# Mutations in a minibinder against dephospho-CoA kinase

The binder covers a helical surface of dephospho-CoA kinase from Prevotellaceae, where charged side chains flank a largely hydrophobic stretch. Two helices of the 89-residue minibinder lie along it.

Target sequence: MSYSQTAQLELMNAAANVTSQADLDALRLTLSLFFADLAQRAIDRMWDEGTFNQAKLDELRGQHLRTPYRTI

Starting binder: MLEEMQQIVEFNKQNIKELRYLSKNPKLRQQAYKILKKMLKGLEMLLLIAKNMEVEEEDKEVLKSIIKAFEAQIKEVKEMIKEIEEAEQ

Computed backbone of the complex, before any changes:
Amino acid sequence: MSYSQTAQLELMNAAANVTSQADLDALRLTLSLFFADLAQRAIDRMWDEGTFNQAKLDELRGQHLRTPYRTI
Amino acid sequence: MLEEMQQIVEFNKQNIKELRYLSKNPKLRQQAYKILKKMLKGLEMLLLIAKNMEVEEEDKEVLKSIIKAFEAQIKEVKEMIKEIEEAEQ
Repeated sequence: MSYSQTAQLELMNAAANVTSQADLDALRLTLSLFFADLAQRAIDRMWDEGTFNQAKLDELRGQHLRTPYRTI
Repeated sequence: MLEEMQQIVEFNKQNIKELRYLSKNPKLRQQAYKILKKMLKGLEMLLLIAKNMEVEEEDKEVLKSIIKAFEAQIKEVKEMIKEIEEAEQ
């Protein structure tokens, strides 16, 4: 079973406890923050990998390149 | 990485929809604002990453689509932030 399938099941089970508009809106805020944080963790990883690769290419070439340089 | 960026595009679509709803409630507006500011910073980082990304020829159209989506989301998030800041003055 995928992580996504497990998460869907757990969220459906937890949602049974949401019985008011105030609780629903609190859940919406919590989920919005969770996914913003989840996205930011992925962004930080991509940033580190991209910055490291660009900096390494610049160091190797001895130039100030903005575009990654790759040879296939 | 393109798959992760597409996933983030989808997360952002849903989050923007929810935050637009939540930001209309004065009691929740400041919490929505803080999340929007976080998302804007992340989107600007994503746009920079995507614009400097090297991809195979067959992936260039997907990357263009992702950049376009990030640009649209940046615009929408900035509009929402501005609306909240004007309402809170």

All structures and effects come from computational prediction, and none is measured. Each mutant is compared with its parent, the best design up to that point. Mutations always refer to the binder.

## I49F

Under I49F, predicted affinity for the target goes down. Ile49, on the binder's second helix, rests against target Met46 and Trp47. Phenylalanine trades these for Phe52, and binder Leu48 also leaves Trp47, suggesting that the ring fits less well.

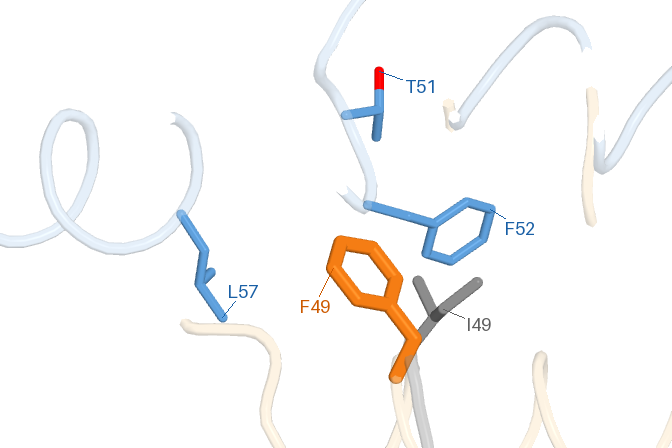
I49F near target Thr51, Phe52 and Leu57, with the parent overlaid on the new pose (old side chain gray, new orange, target residues blue). The close-ups each come from a single predicted structure, whose polar contacts are dashed; a bond that most other predictions lack is treated as absent in the text.

## L19N

What L19N produces is much weaker predicted binding. On the first helix, nonpolar contact with target Ser32 becomes a hydrogen bond, while binder Tyr21 loses its bonds to target Gln21 and Asp25. The new bond apparently cannot repay that disturbance.

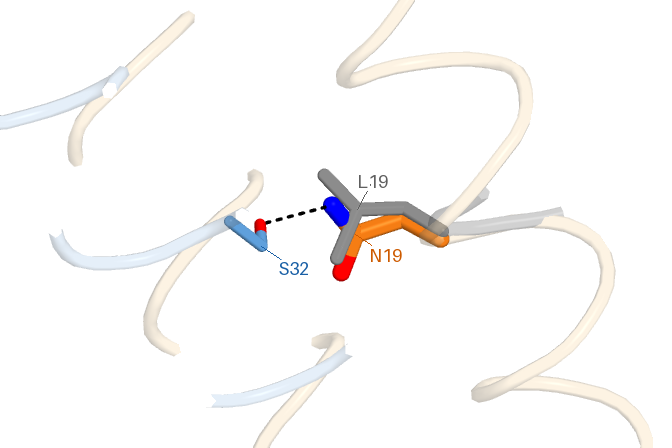
L19N beside target Ser32, with the parent overlaid on the new pose.

## F11Y

The F11Y mutant's predicted affinity probably stays level with the parent's. This first-helix ring still lies against target Phe35 and Leu38 and now reaches Ala39. The hydroxyl seems tolerated without offering an advantage, so Phe11 stays.

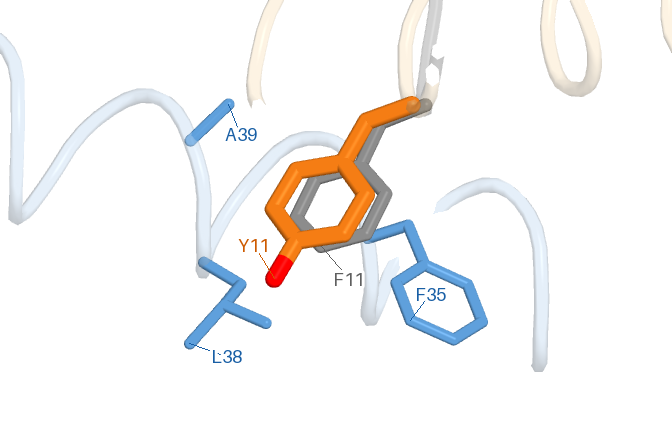
F11Y with target Phe35, Leu38 and Ala39.

## L46F

For L46F, the computed effect on binding is strongly unfavorable. Leu46, on the second helix, contacts target Ile43; phenylalanine adds Ala39, Ala42 and Met46. However, binder Ile8 loses Ala39 and binder Ile49 loses Met46, so the ring may be displacing its neighbors.

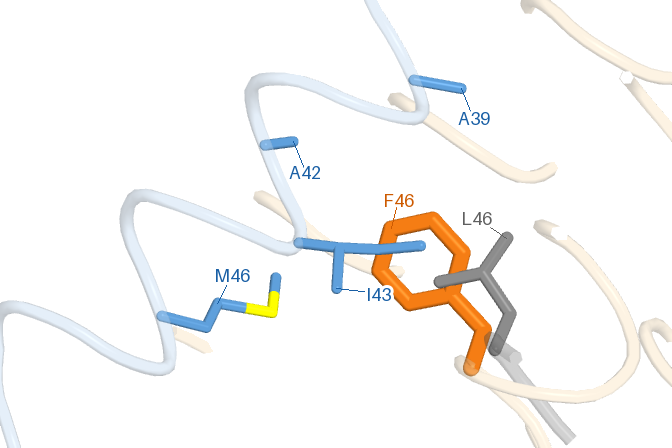
L46F among target Ala39, Ala42, Ile43 and Met46.

## M1N/I49W

Under M1N/I49W, modelled affinity falls sharply. Asparagine at the binder's N-terminus only grazes target Met46, which methionine covered. Trp49 keeps target Met46 and Trp47 and adds Phe52, but binder Leu48 again leaves Trp47. Lost hydrophobic cover, excess bulk or both could be responsible.

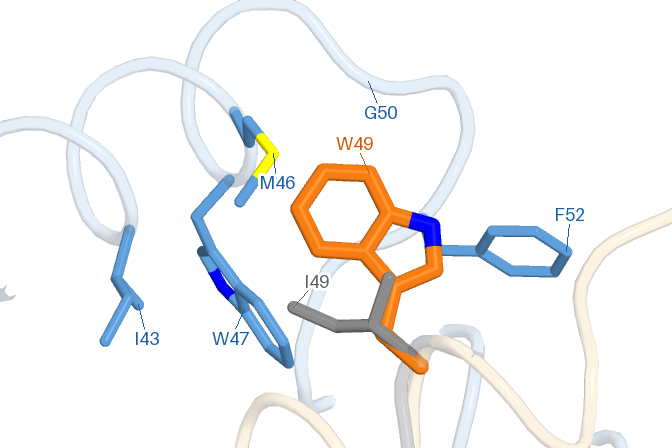
I49W near target Ile43, Met46, Trp47, Gly50 and Phe52, with the parent overlaid on the new pose.

## Y21F

Y21F produces much weaker binding in the prediction. Tyr21, late in the first helix, hydrogen-bonds to target Gln21, Asp25 and Arg28. Without the hydroxyl, these bonds vanish and the ring merely leans on Arg28. This patch appears to need a polar partner.

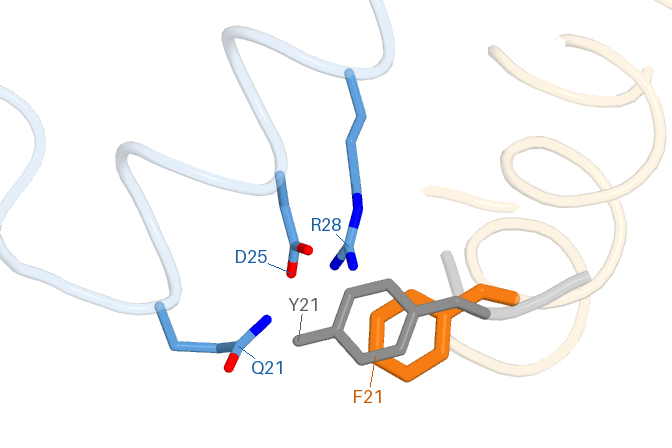
Y21F facing target Gln21, Asp25 and Arg28.

## E18L/Y21E

The E18L/Y21E mutant's computed affinity probably rises above the parent's. The salt bridge to target Arg28 passes from binder position 18 to Glu21, which gives up the tyrosine's hydrogen bonds. Leu18 nestles against target Arg28, Leu31, Ser32 and Phe35, and the pose shifts. Adding hydrophobic contact while keeping the arginine paired plausibly explains the gain, although neither mutation is tested alone. This mutant becomes the parent.

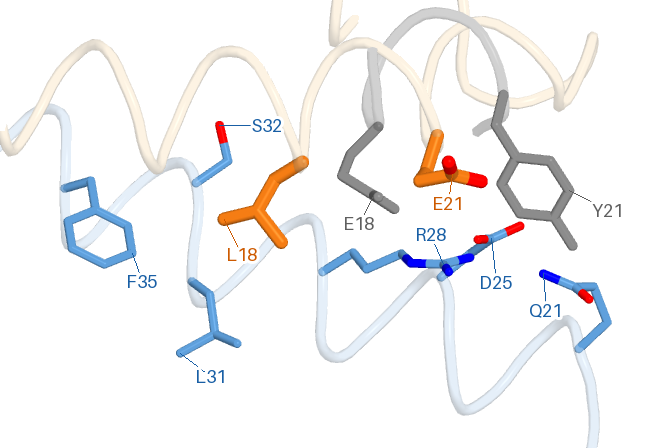
E18L/Y21E with target Gln21, Asp25, Arg28, Leu31, Ser32 and Phe35.

## L22Y

The predicted effect of L22Y on binding is unfavorable. Leu22, on the first helix, sits against target Asp25, Arg28 and Leu29. Tyrosine keeps these contacts and hydrogen-bonds to Asp25 and Arg28, but the binder moves, and its Met1 and Ile8 lose target Phe52 and Ala39, respectively. Accommodating the ring may cost packing elsewhere.

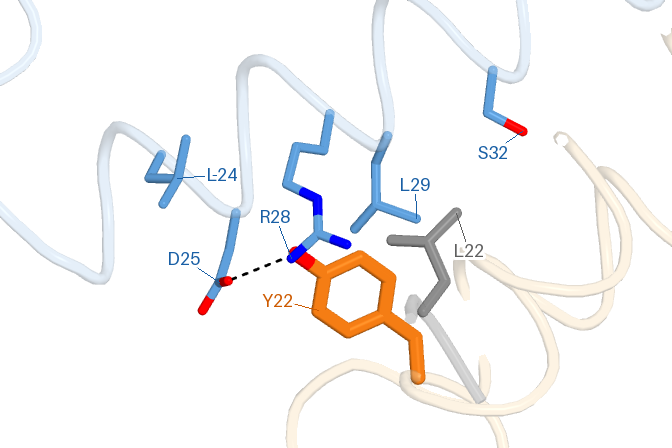
L22Y near target Leu24, Asp25, Arg28, Leu29 and Ser32.

## L18F

Under L18F, expected affinity drops steeply. The ring retains target Arg28 and Leu31 but loses the leucine's contacts with Ser32 and Phe35. The pose shifts, and binder Ile8 leaves target Ala42. Shape seems to matter here as well as hydrophobicity.

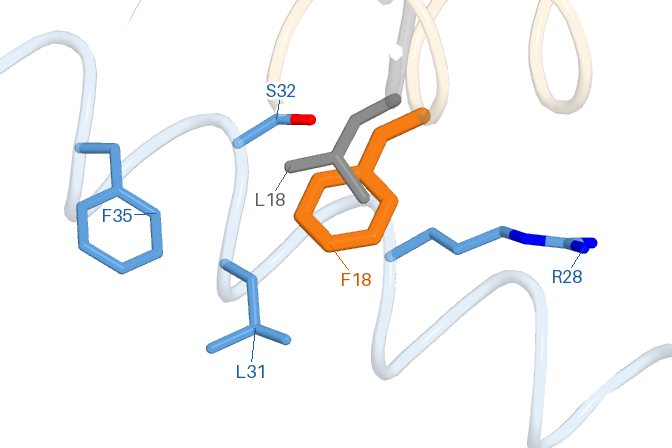
L18F with target Arg28, Leu31, Ser32 and Phe35.

## Q31T

What Q31T produces is tighter predicted binding. Glutamine and threonine both meet target Leu29 from the second helix, while binder Met45 and Leu48 lose target Leu57 and Arg61, respectively. A compact side chain may suit Leu29, but the contacts do not explain the gain. Q31T is carried forward alongside E18L/Y21E.

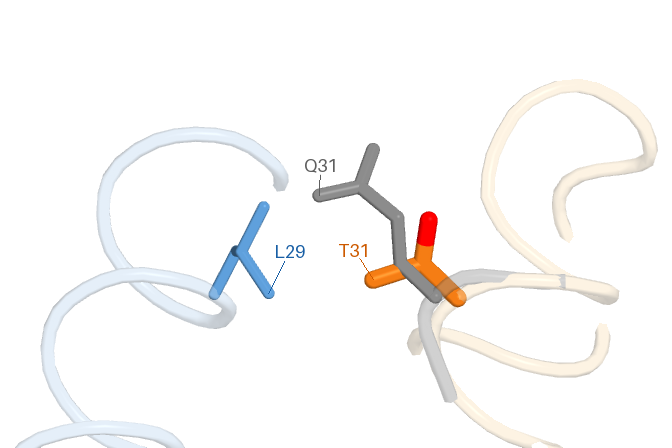
Q31T beside target Leu29.

## K41S/N52V

The K41S/N52V mutant's modelled affinity probably sinks below the parent's. Neither second-helix position had a stable target contact, and Ser41 still has none. Val52 reaches target Lys56 and Leu60, but binder Gln7, Ile8 and Thr31 lose target Arg45, Ile43 and Leu29, respectively. These losses may outweigh the new contacts, though neither mutation can be singled out.

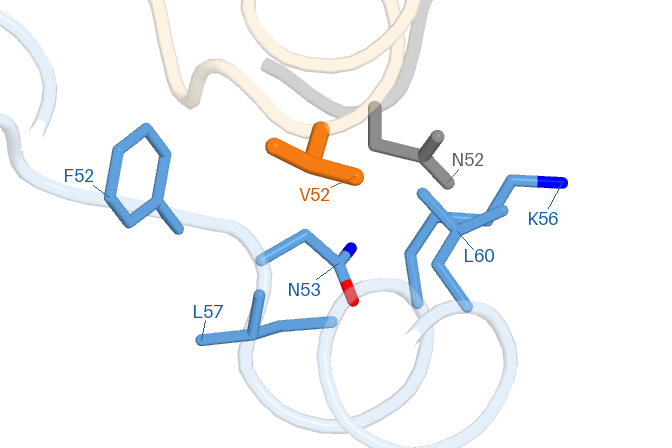
N52V near target Phe52, Asn53, Lys56, Leu57 and Leu60, with the parent overlaid on the new pose.

## L22F/K41E

For L22F/K41E, the computed verdict on binding is strongly unfavorable. Leu22 had contacted target Asp25, Arg28 and Leu29, whereas Lys41 had no lasting partner. The mutant cannot be placed reliably on the target, so contacts cannot distinguish the effect of the ring from that of the charge reversal.

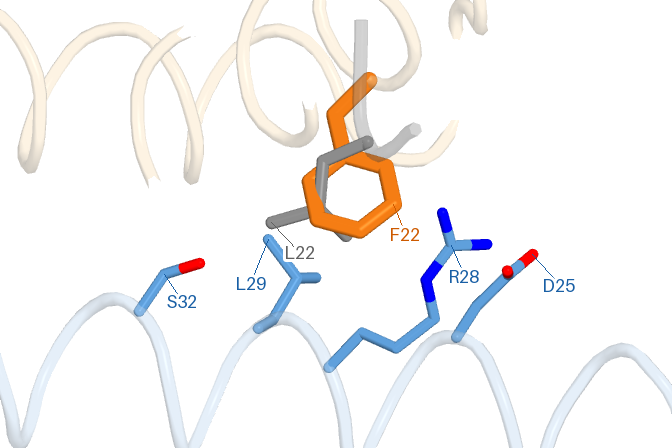
L22F near target Asp25, Arg28, Leu29 and Ser32.

## L18S

Under L18S, predicted affinity goes down substantially. Serine only brushes target Ser32 and abandons Arg28, Leu31 and Phe35. Taken with L18F, this suggests that the site needs a nonpolar side chain of about leucine's size and shape.

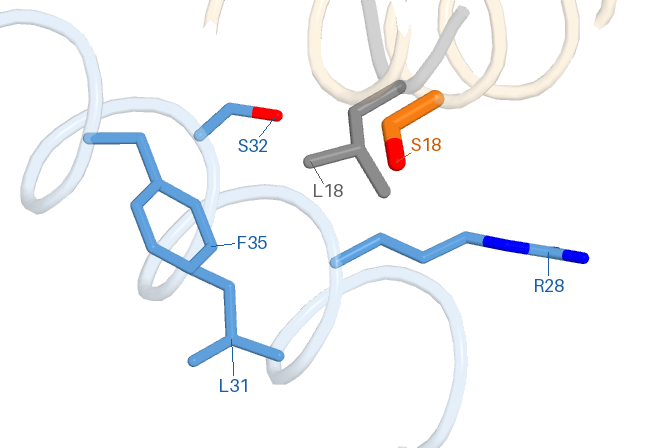
L18S with target Arg28, Leu31, Ser32 and Phe35.

## E21D/L46Y

E21D/L46Y yields much weaker modelled binding. Asp21 preserves the salt bridge to target Arg28, while Tyr46 keeps target Ile43 but loses Met46. The earlier L46F result makes the ring a likely contributor, although the shorter acid may also carry a cost.

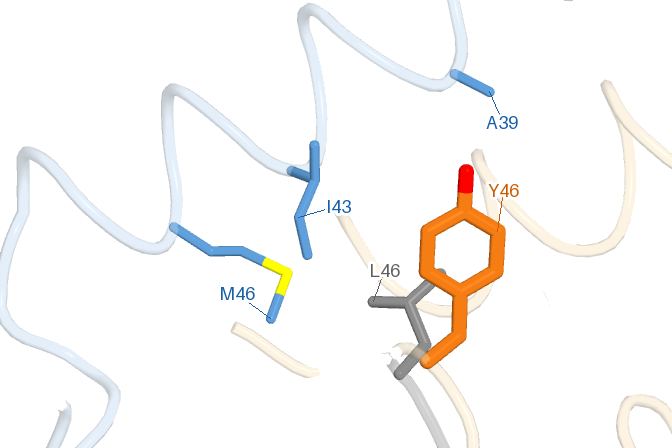
L46Y near target Ala39, Ile43 and Met46.

## L22Q/G42K

The L22Q/G42K mutant's predicted affinity probably falls far below the parent's. Gln22 exchanges the leucine's packing for a hydrogen bond to the backbone of target Arg28. Lys42, replacing a second-helix glycine with no stable contact, bonds to target Gln40 and touches Ile43. Binder Thr31 and Ile35 lose target Leu29 and Leu33, respectively. The polar gains seem a poor substitute for this packing, but the mutations' effects cannot be separated.

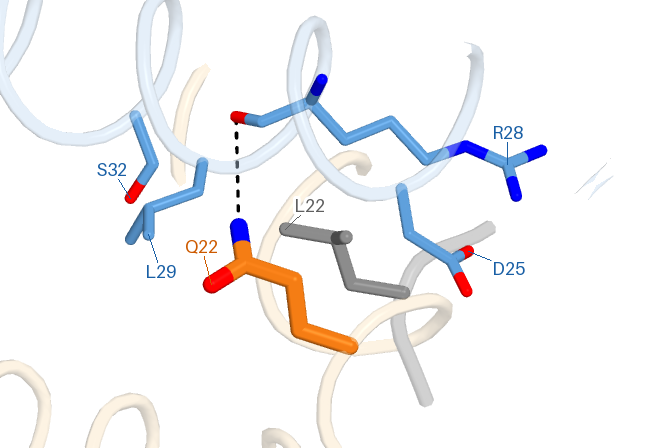
L22Q with target Asp25, Arg28, Leu29 and Ser32.

## L28M/I35F

The computed effect of L28M/I35F on binding is roughly neutral. On the second helix, position 28 switches from target Asp25 to Leu29. The new phenylalanine keeps target Leu33 and also reaches Leu29, which binder Thr31 releases. Coverage appears simply redistributed, and the parent is retained.

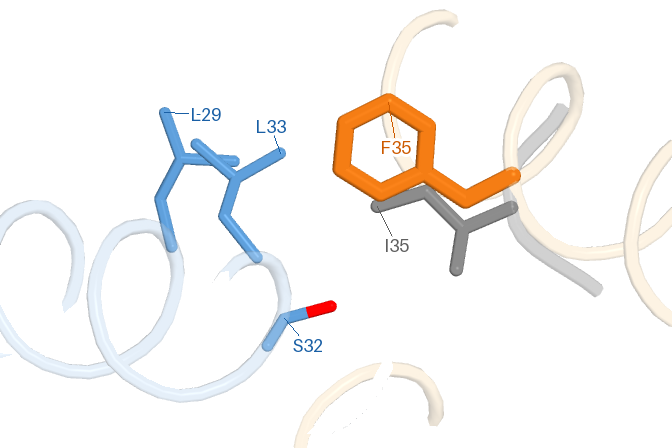
I35F near target Leu29, Ser32 and Leu33.

## The resulting design and the target's preferences

The best design is E18L/Y21E/Q31T. It is predicted to bind far better than the starting binder, with a confidently modelled interface.

Final binder: MLEEMQQIVEFNKQNIKLLRELSKNPKLRQTAYKILKKMLKGLEMLLLIAKNMEVEEEDKEVLKSIIKAFEAQIKEVKEMIKEIEEAEQ

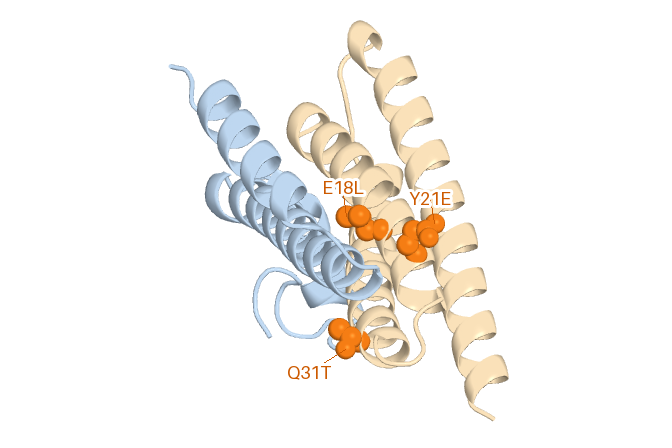
The final complex, with the target pale blue, the binder pale orange and side chains that differ from the start shown as orange spheres.

Around target Arg28, the predictions favor leucine at binder position 18, reaching Leu31, Ser32 and Phe35, together with glutamate at 21 to pair with the arginine. They also favor leucine at 22 and threonine at 31, both against target Leu29. Binder Asn15, never varied, hydrogen-bonds to target Ser32.

Along the hydrophobic stretch, the predictions support an aromatic ring at binder position 11, over target Phe35, Leu38 and Ala39. Aliphatic side chains suit the remainder: binder Ile8 and Leu46 meet target Ile43, and binder Ile49 meets target Phe52.

The predictions disfavor rings at binder positions 18, 22, 46 and 49, serine at 18, asparagine at 19 and a wholly nonpolar ring at 21. Extra contacts at a mutated residue often accompany weaker predicted binding when packing elsewhere is lost, so each mutation is best judged across the whole interface.